# Fitting a nanobody to a helical patch on sperm-associated antigen 7

A surface that mixes oily and charged side chains poses a chemical problem: a binder must cover the nonpolar parts while offering partners to any polar groups it shields from water. This site, on the sperm-associated antigen 7 homolog from Eumalacostraca, is such a surface, formed by helices and nearby loops. Every structure and binding verdict here comes from computation, not from experiment.

Target sequence: MDLLDSIMSKMAKPPSIDDKQKKLMREQQKVLDEARSKEREELSKFRRQMEQRVHSFILDDRLEKLRLEPMEQVARSVVRDVADVAGLTTYTFGVEGEDRYVMLFKKDYPLDERELHAYRNGLEWDPAQAQRLTAQLAEAQR

Starting nanobody: QVQLQESGGGLVQPGGSLRLSCAASGTFANLNVAGWYRQAPGKERELVASILGESFLIYAESVEGRFTISRDNVKNTLYLQMNSLKPEDTAMYYCRDHINNSWGQGTQVTVSS

Structure prediction before any mutation:
């Protein structure tokens, strides 16, 4: 019996192992596709919720700024995109992996560099503080 | 500086329809966040409908199902389609650009038999 014929005969084995592997691959792909679809649905839901929050913020004339809760980078990117469509100014504060958050400002809000500096240091900002600092600057320039 | 000009108001019978238009012009005119307000005699101005971006809409409860806000970005024009009009809808209707905080001069809508 020729060695080549023996090799060729073995190469013609039934594909039953390939069929089991194909079934396993299809099941794995189905699980991955379902996970990807669920992730897209969750991101789309989050975007719609953020659009509602941003729209409500804009419609409330009493509000000039909105501090959002800490979020992961992907969620913050969605927030910035919604805010850009809405003509809002955005700033990011806090520490990545800890408390990084986005703050939204209406276009007409007079952002003071000292206010931004306060937020970068984890402090609150007081409008009366802005008046005192302006008066101190005018006094110092006399 | 943004200028808003409303049109399409008038006298209509109960159950009738009107379509209001608000043309935006001027530097930085942008209707990405814009809406319609109305003020009846002796009442405060109230929100009727507002749009954010391409498809996020808010309606006052009193007009939901009867009014439709839309925007044409090519013409830079905001619309309010008003159907099944009631006497209670009688008011001066104002367009507002929320991004620039600009108001139009208004267009009168009167629903009377």
């Amino acid at each position: 019996m020729d060695l080549l014929d023996s090799i060729m005969s073995k190469m013609a084995k039934p594909p039953s192992i390939d069929d089991k592997q194909k079934k396993l691959m299809r099941e794995q792909q189905k699980v991955l596709d379902e996970a990807r679809s669920k992730e897209r649905e969750e991101l789309s839901k989050f975007r719609r919720q953020m659009e509602q929050r941003v729209h409500s913020f804009i419609l409330d004339d009493r509000l000039e700024k909105l501090r959002l809760e800490p979020m992961e980078q992907v969620a913050r990117s969605v927030v910035r995109d919604v805010a850009d469509v809405a003509g809002l100014t955005t700033y990011t504060f806090g520490v990545e992996g800890e408390d990084r958050y986005v703050m939204l400002f209406k276009k007409d809000y007079p952002l003071d560099e000292r206010e931004l500096h306060a937020y970068r240091n984890g402090l609150e900002w007081d409008p009366a503080q802005a008046q005192r600092l302006t008066a101190q600057l005018a006094e110092a320039q006399r | 500086q943004v200028q808003l000009q409303e049109s399409g108001g008038g006298l209509v019978q109960p159950g009738g329809s009107l379509r209001l238009s608000c043309a935006a012009s001027g530097t930085f005119a942008n209707l990405n966040v814009a809406g319609w307000y109305r003020q009846a005699p002796g009442k405060e101005r109230e929100l009727v409908a507002s749009i954010l971006g391409e498809s996020f809409l808010i309606y006052a409860e009193s007009v939901e199902g009867r009014f439709t806000i839309s925007r044409d970005n090519v013409k830079n024009t905001l619309y309010l389609q008003m159907n099944s009009l009631k006497p209670e809808d009688t008011a001066m209707y104002y367009c507002r650009d929320h991004i620039n905080n600009s108001w139009g001069q208004g267009t009168q809508v009167t629903v009377s038999s």

Numbering runs sequentially along each chain rather than following an antibody scheme. All mutations are in the nanobody, and each step modifies the incumbent, the best design so far, and is compared with it.

1. Q: What does Ile99His do in CDR3? A: Predicted binding is reduced. Ile99 rests on target Ala86 and Gly87, whereas histidine leaves them for target Lys107. The binder's Asn32 also loses its hydrogen bond to the backbone of target Val85. A polar ring seems a poorer cover for this small patch, and the starting design stays the incumbent.

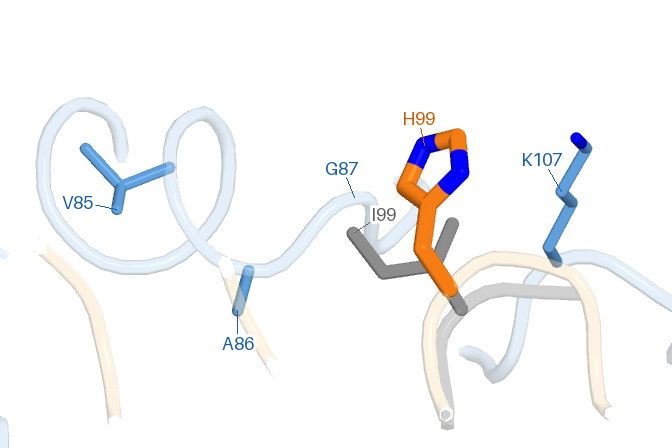
Ile99His near target Val85, Ala86, Gly87 and Lys107, with the old side chain in gray, the new one in orange and target residues in blue. Throughout, dashed lines are the polar contacts of just the one model drawn; the text follows the consensus of the predictions, so the two can differ.

2. Q: How does Val33Ile fare in CDR1? A: It sharply reduces predicted binding, leaving no reliable model of the complex. Val33 sits against target Ile58 and Ala86. Isoleucine adds only one carbon, which suggests that there is little room here.

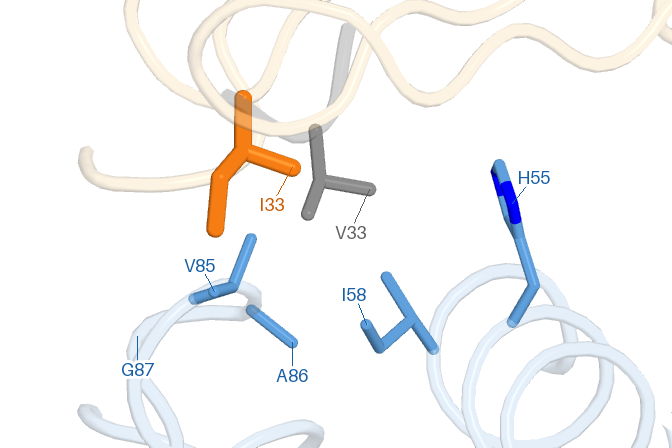
Val33Ile beside target His55, Ile58, Val85, Ala86 and Gly87.

3. Q: What comes of Leu52Ile + Asn100Ser? A: Predicted binding is greatly reduced, and the placement becomes uncertain. Leu52 in CDR2 lies against target Glu51, His55 and Ala86, while Asn100 in CDR3 hydrogen-bonds to target Lys107. Branching closer to the backbone could spoil the first fit, or a shorter side chain could miss the lysine.

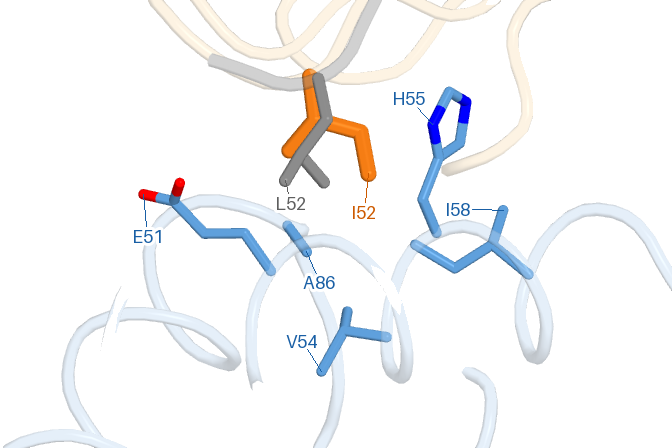
Leu52Ile with target Glu51, Val54, His55, Ile58 and Ala86.

4. Q: And Ser50Met + Leu52Asp + Gly53Met + His98Phe? A: Predicted binding is much reduced, with no trustworthy pose. Methionine cannot reproduce Ser50's hydrogen bond to target His55, and Asp52 would put negative charge near target Glu51. Both are plausible costs, but the changes at positions 53 and 98 cannot be judged separately.

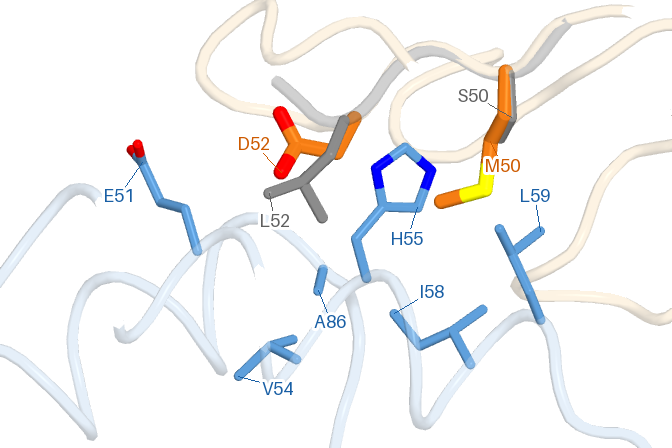
Leu52Asp and Ser50Met, overlaid on the incumbent's pose, with target Glu51, Val54, His55, Ile58, Leu59 and Ala86.

5. Q: What follows from Ile51Leu + Arg96Glu? A: A steep reduction in predicted binding, without a settled pose. The binder's Ile51 only grazes target His55, but Arg96 in CDR3 forms a salt bridge with target Asp61. Turning that attraction into repulsion is the likelier cause, though it is not tested alone.

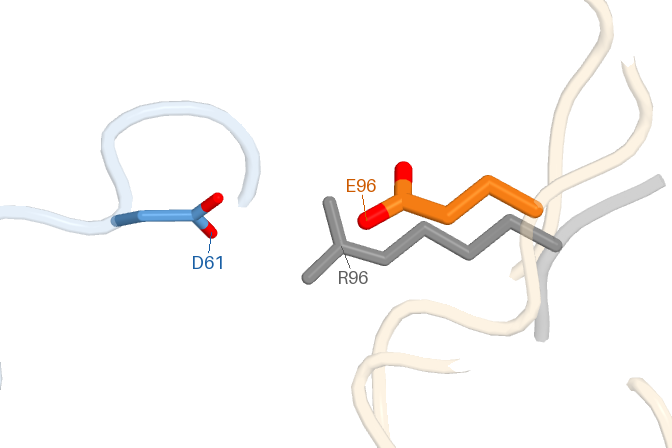
Arg96Glu and target Asp61.

6. Q: How does CDR2 take Ile51Tyr + Phe56Ile? A: Predicted binding is strongly reduced, and the complex cannot be placed reliably. Phe56 lies across target Glu51, Gln52 and His55, and isoleucine would reshape that contact. Position 51 hardly meets the target, so tyrosine there might instead disturb the nanobody's own packing.

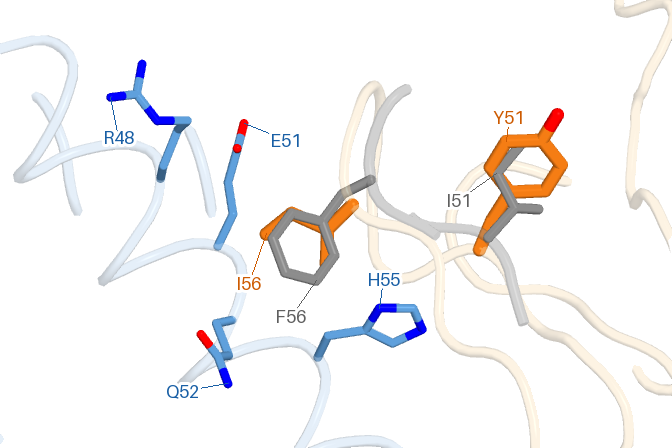
Phe56Ile and Ile51Tyr, overlaid on the incumbent's pose, near target Arg48, Glu51, Gln52 and His55.

7. Q: What about Ile99Asp? A: Predicted binding is heavily reduced, and no dependable pose emerges. Target Lys107 is nearby, but Ile99's actual partners are target Ala86 and Gly87. A carboxylate there would probably shed water with little compensation.

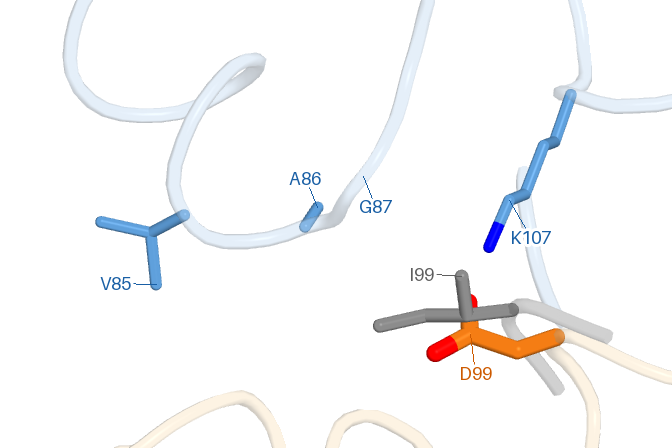
Ile99Asp near target Val85, Ala86, Gly87 and Lys107.

8. Q: What is the effect of Gly53Pro in CDR2? A: It greatly reduces predicted binding and leaves the pose in doubt. Gly53 only brushes target Val85, so contacts do not explain this. Proline restricts backbone angles and may force the loop into an unsuitable shape.

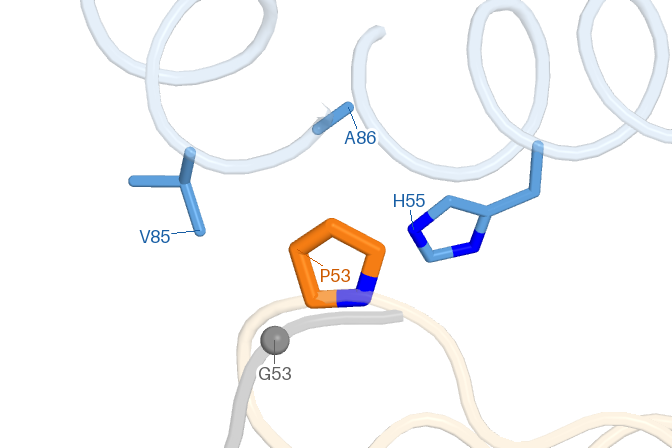
Gly53Pro beside target His55, Val85 and Ala86.

9. Q: How does Val33Pro + Ser50Gln + Ile51Val + Phe56Met turn out? A: Predicted binding is far lower, with no credible placement. Proline constrains the backbone beside target Ile58 and Ala86, while glutamine may be too long for Ser50's bond to target His55. With positions 51 and 56 also changed, the cause stays open, and the starting design remains the incumbent.

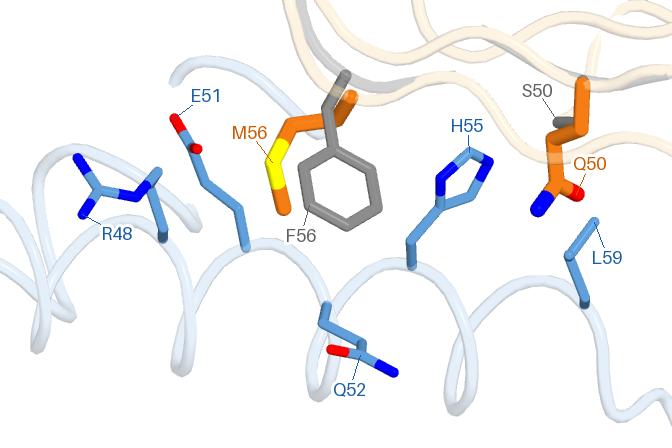
Phe56Met and Ser50Gln, overlaid on the incumbent's pose, with target Arg48, Glu51, Gln52, His55 and Leu59.

10. Q: What happens with Leu52Phe + Gly53Asn + His98Phe + Ile99Pro? A: Predicted binding is improved, and all four mutations are carried forward. Phe52 keeps leucine's partners and also reaches target Val54, Ile58 and Val82, a nonpolar surface well suited to an aromatic ring. Phe98 covers target Ile58 and Leu59, as histidine did. Pro99 retains target Ala86, and Asn53 skims target Glu51 and Val85.

Elsewhere, the binder's Val33 shifts from target Ile58 and Ala86 to Val85, its Phe56 gains target Arg48, and its Asn32 loses the backbone hydrogen bond. Broader nonpolar burial may explain the gain, but no single mutation can take the credit.

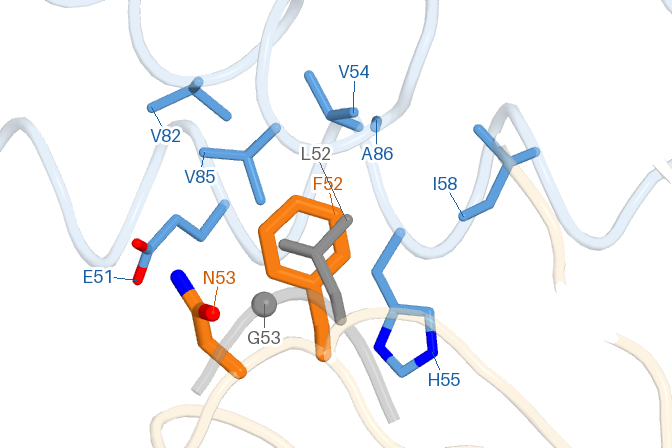
Leu52Phe and Gly53Asn with target Glu51, Val54, His55, Ile58, Val82, Val85 and Ala86.

11. Q: What does Ser50Arg + Ile51Pro + Phe56Arg + Arg96Val do? A: Predicted binding is severely reduced, and the pose is unresolved. Valine cannot keep the salt bridge to target Asp61, Arg50 may crowd target His55, and Arg56 would bring like charge near target Arg48. Pro51 could also distort the start of CDR2.

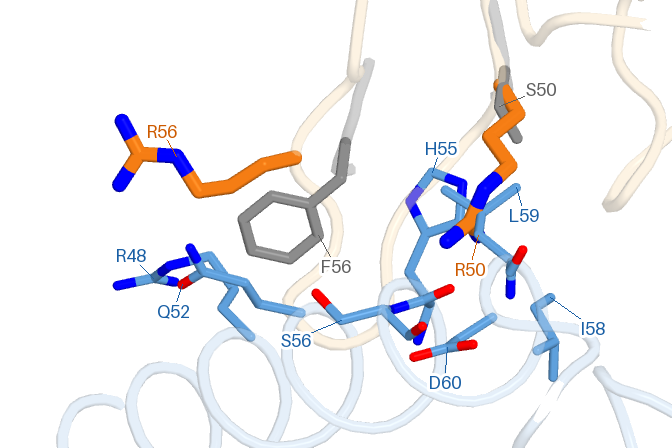
Phe56Arg and Ser50Arg, overlaid on the incumbent's pose, near target Arg48, Gln52, His55, Ser56, Ile58, Leu59 and Asp60.

12. Q: And Ser50Asn + Ile58Ala + Phe98Val + Pro99Ser? A: These reduce predicted binding sharply, leaving no firm pose. The binder's Ile58 covers target His55 and Leu59, its Phe98 covers target Ile58 and Leu59, and its Pro99 meets target Ala86. Smaller or more polar replacements probably thin that cover, while Asn50 may alter the bond to target His55.

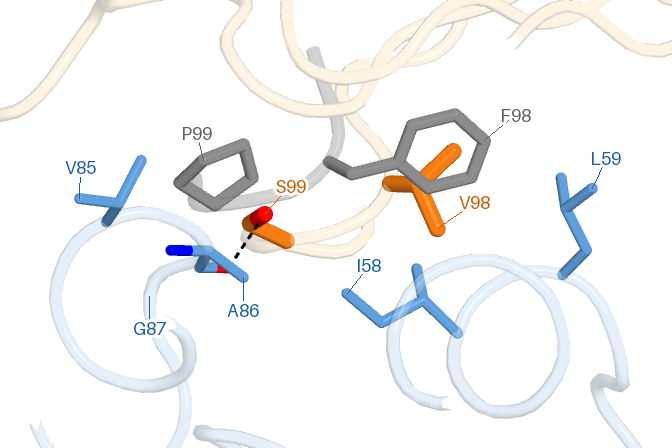
Pro99Ser and Phe98Val with target Ile58, Leu59, Val85, Ala86 and Gly87.

13. Q: How does CDR1 take Asn32Leu + Val33Ala? A: The pair improves predicted binding and joins the incumbent. Asn32 has no steady partner by now, and leucine lightly touches target Val85. Ala33 trades valine's firmer contact with Val85 for glancing ones with target Ile58, Val85 and Ala86.

The clearer gains lie elsewhere: Phe52 reaches target Val85, Asn53 hydrogen-bonds to target Glu51, and Pro99 adds target Gly87. Less bulk at position 33 may let the loops settle closer, consistent with step 2, though Leu32 could contribute too.

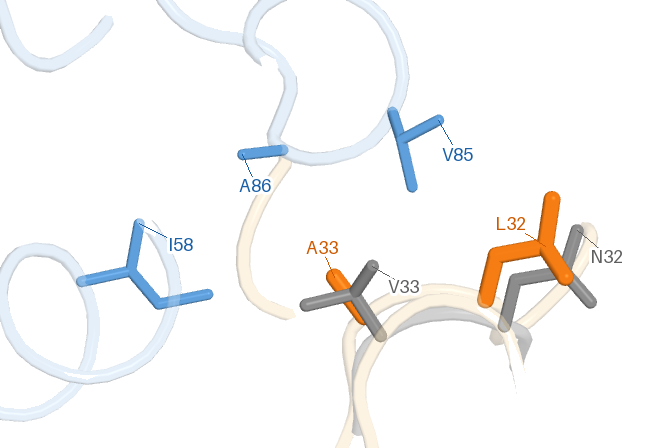
Val33Ala and Asn32Leu beside target Ile58, Val85 and Ala86.

14. Q: What comes of Phe56Ser? A: Predicted binding is improved, and the mutation is kept. Phenylalanine leans on target Arg48 and Glu51. The binder's Ser56 instead sits against target His55 and hydrogen-bonds to it through both backbone and side chain, while Ser50 also nestles against that histidine. A small hydroxyl-bearing residue apparently suits this polar edge better than a large ring.

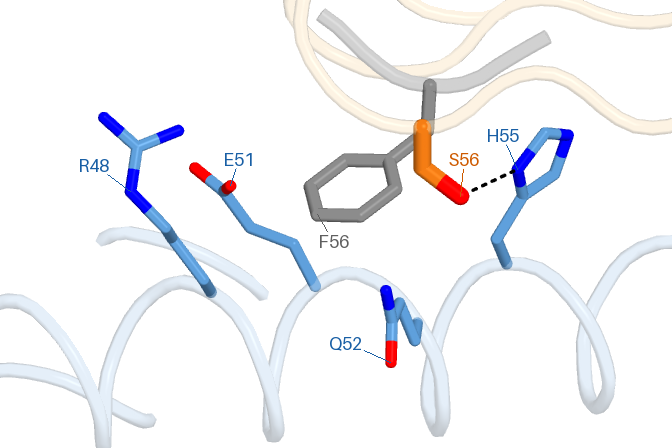
Phe56Ser with target Arg48, Glu51, Gln52 and His55.

15. Q: How does Leu32Ala + Ser50Arg + Asn53Asp + Phe98Met fare? A: Predicted binding is greatly reduced, with no convincing pose. Arginine replaces a snug serine at target His55, and Asp53 would face target Glu51 with like charge where asparagine makes a hydrogen bond. Nonpolar contacts with target Val85, Ile58 and Leu59 may suffer too.

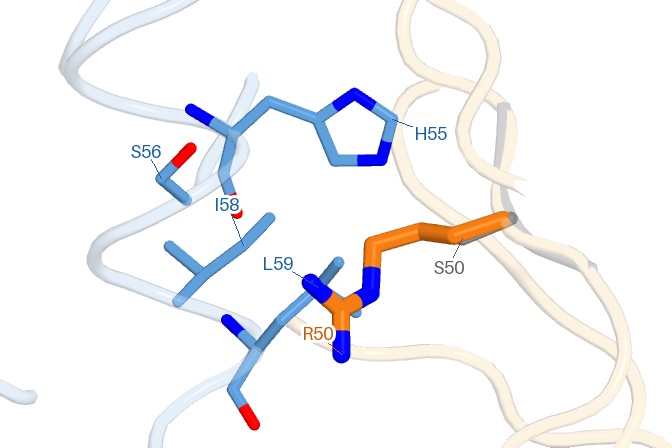
Ser50Arg, overlaid on the incumbent's pose, near target His55, Ser56, Ile58 and Leu59.

16. Q: What does Phe52Leu + Asn53Gly do? A: Predicted binding is essentially unchanged, so the incumbent stands. Leucine keeps target Glu51, Val54, His55 and Ala86 but gives up Ile58, Val82 and Val85, and glycine loses the hydrogen bond to Glu51. New contacts may compensate: the binder's Ser55 meets target Arg48 and makes a backbone hydrogen bond with Glu51, which the binder's Ser56 also touches. Phe52 and Asn53 therefore look dispensable as a pair in this background.

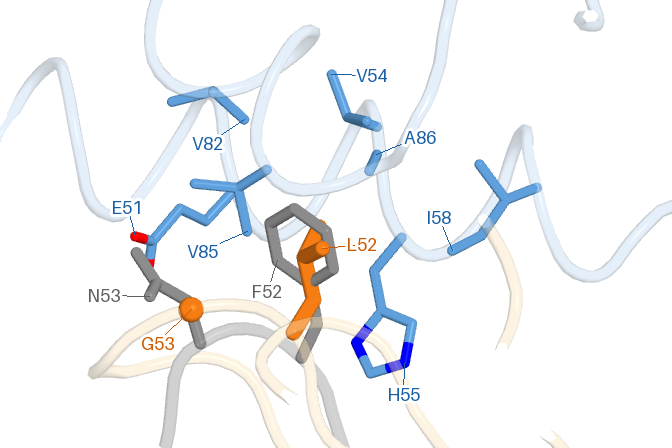
Phe52Leu and Asn53Gly with target Glu51, Val54, His55, Ile58, Val82, Val85 and Ala86.

17. Q: What follows from Leu32Asp + Ser55Val + Arg96Ile + Pro99Leu? A: Predicted binding is much reduced, and the model finds no reliable placement. Asp32 would set a charge against target Val85, Val55 lacks the hydroxyl for bonding to target Glu51, and Ile96 cannot pair with target Asp61. Leu99 also reshapes the contact with target Ala86 and Gly87. Any of these could contribute.

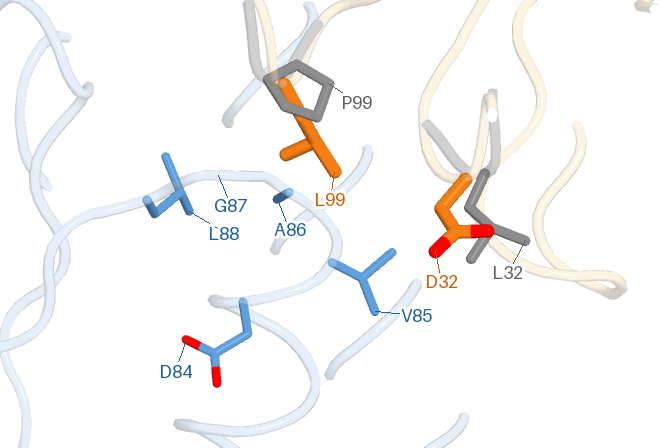
Pro99Leu and Leu32Asp, overlaid on the incumbent's pose, near target Asp84, Val85, Ala86, Gly87 and Leu88.

The best design is the one from step 14, carrying Asn32Leu + Val33Ala + Leu52Phe + Gly53Asn + Phe56Ser + His98Phe + Ile99Pro. Its predicted binding is greatly improved over the start, and its interface is modelled with confidence.

Final nanobody: QVQLQESGGGLVQPGGSLRLSCAASGTFANLLAAGWYRQAPGKERELVASIFNESSLIYAESVEGRFTISRDNVKNTLYLQMNSLKPEDTAMYYCRDFPNNSWGQGTQVTVSS

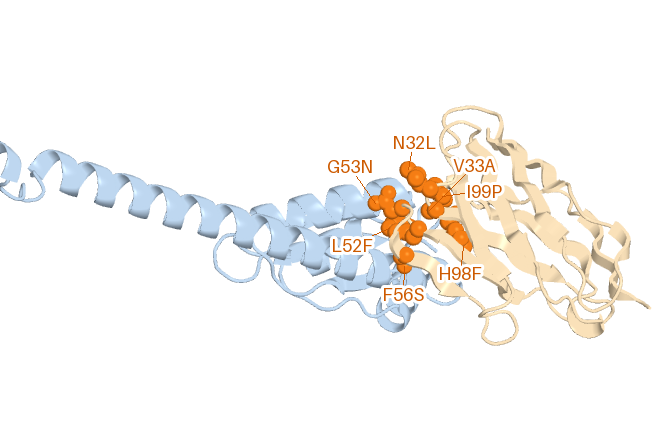
The whole final complex, with the target in pale blue, the binder in pale orange and the side chains that differ from the start as orange spheres.

So what does this target want? The predictions favor nonpolar cover over its hydrophobic surface. Phenylalanine or leucine at binder position 52 reaches target Val54 and Ala86. Binder Leu47, Ile58 and Phe98 gather around target Leu59, Leu32 meets target Val85, and Pro99 covers target Ala86 and Gly87. Position 33 appears to need a small side chain.

Around that core, the predictions favor well-matched polar partners: serines at binder positions 50 and 56 for target His55, Ser55 and optionally Asn53 for target Glu51, and Arg96 for target Asp61.

The clearest things to avoid are isoleucine at binder position 33, proline at 53, and histidine or aspartate at 99, each of which reduces predicted binding on its own. Enlarging Ser50, replacing Arg96 and placing acids near target Glu51 also look unfavorable, though those changes appear only alongside other mutations.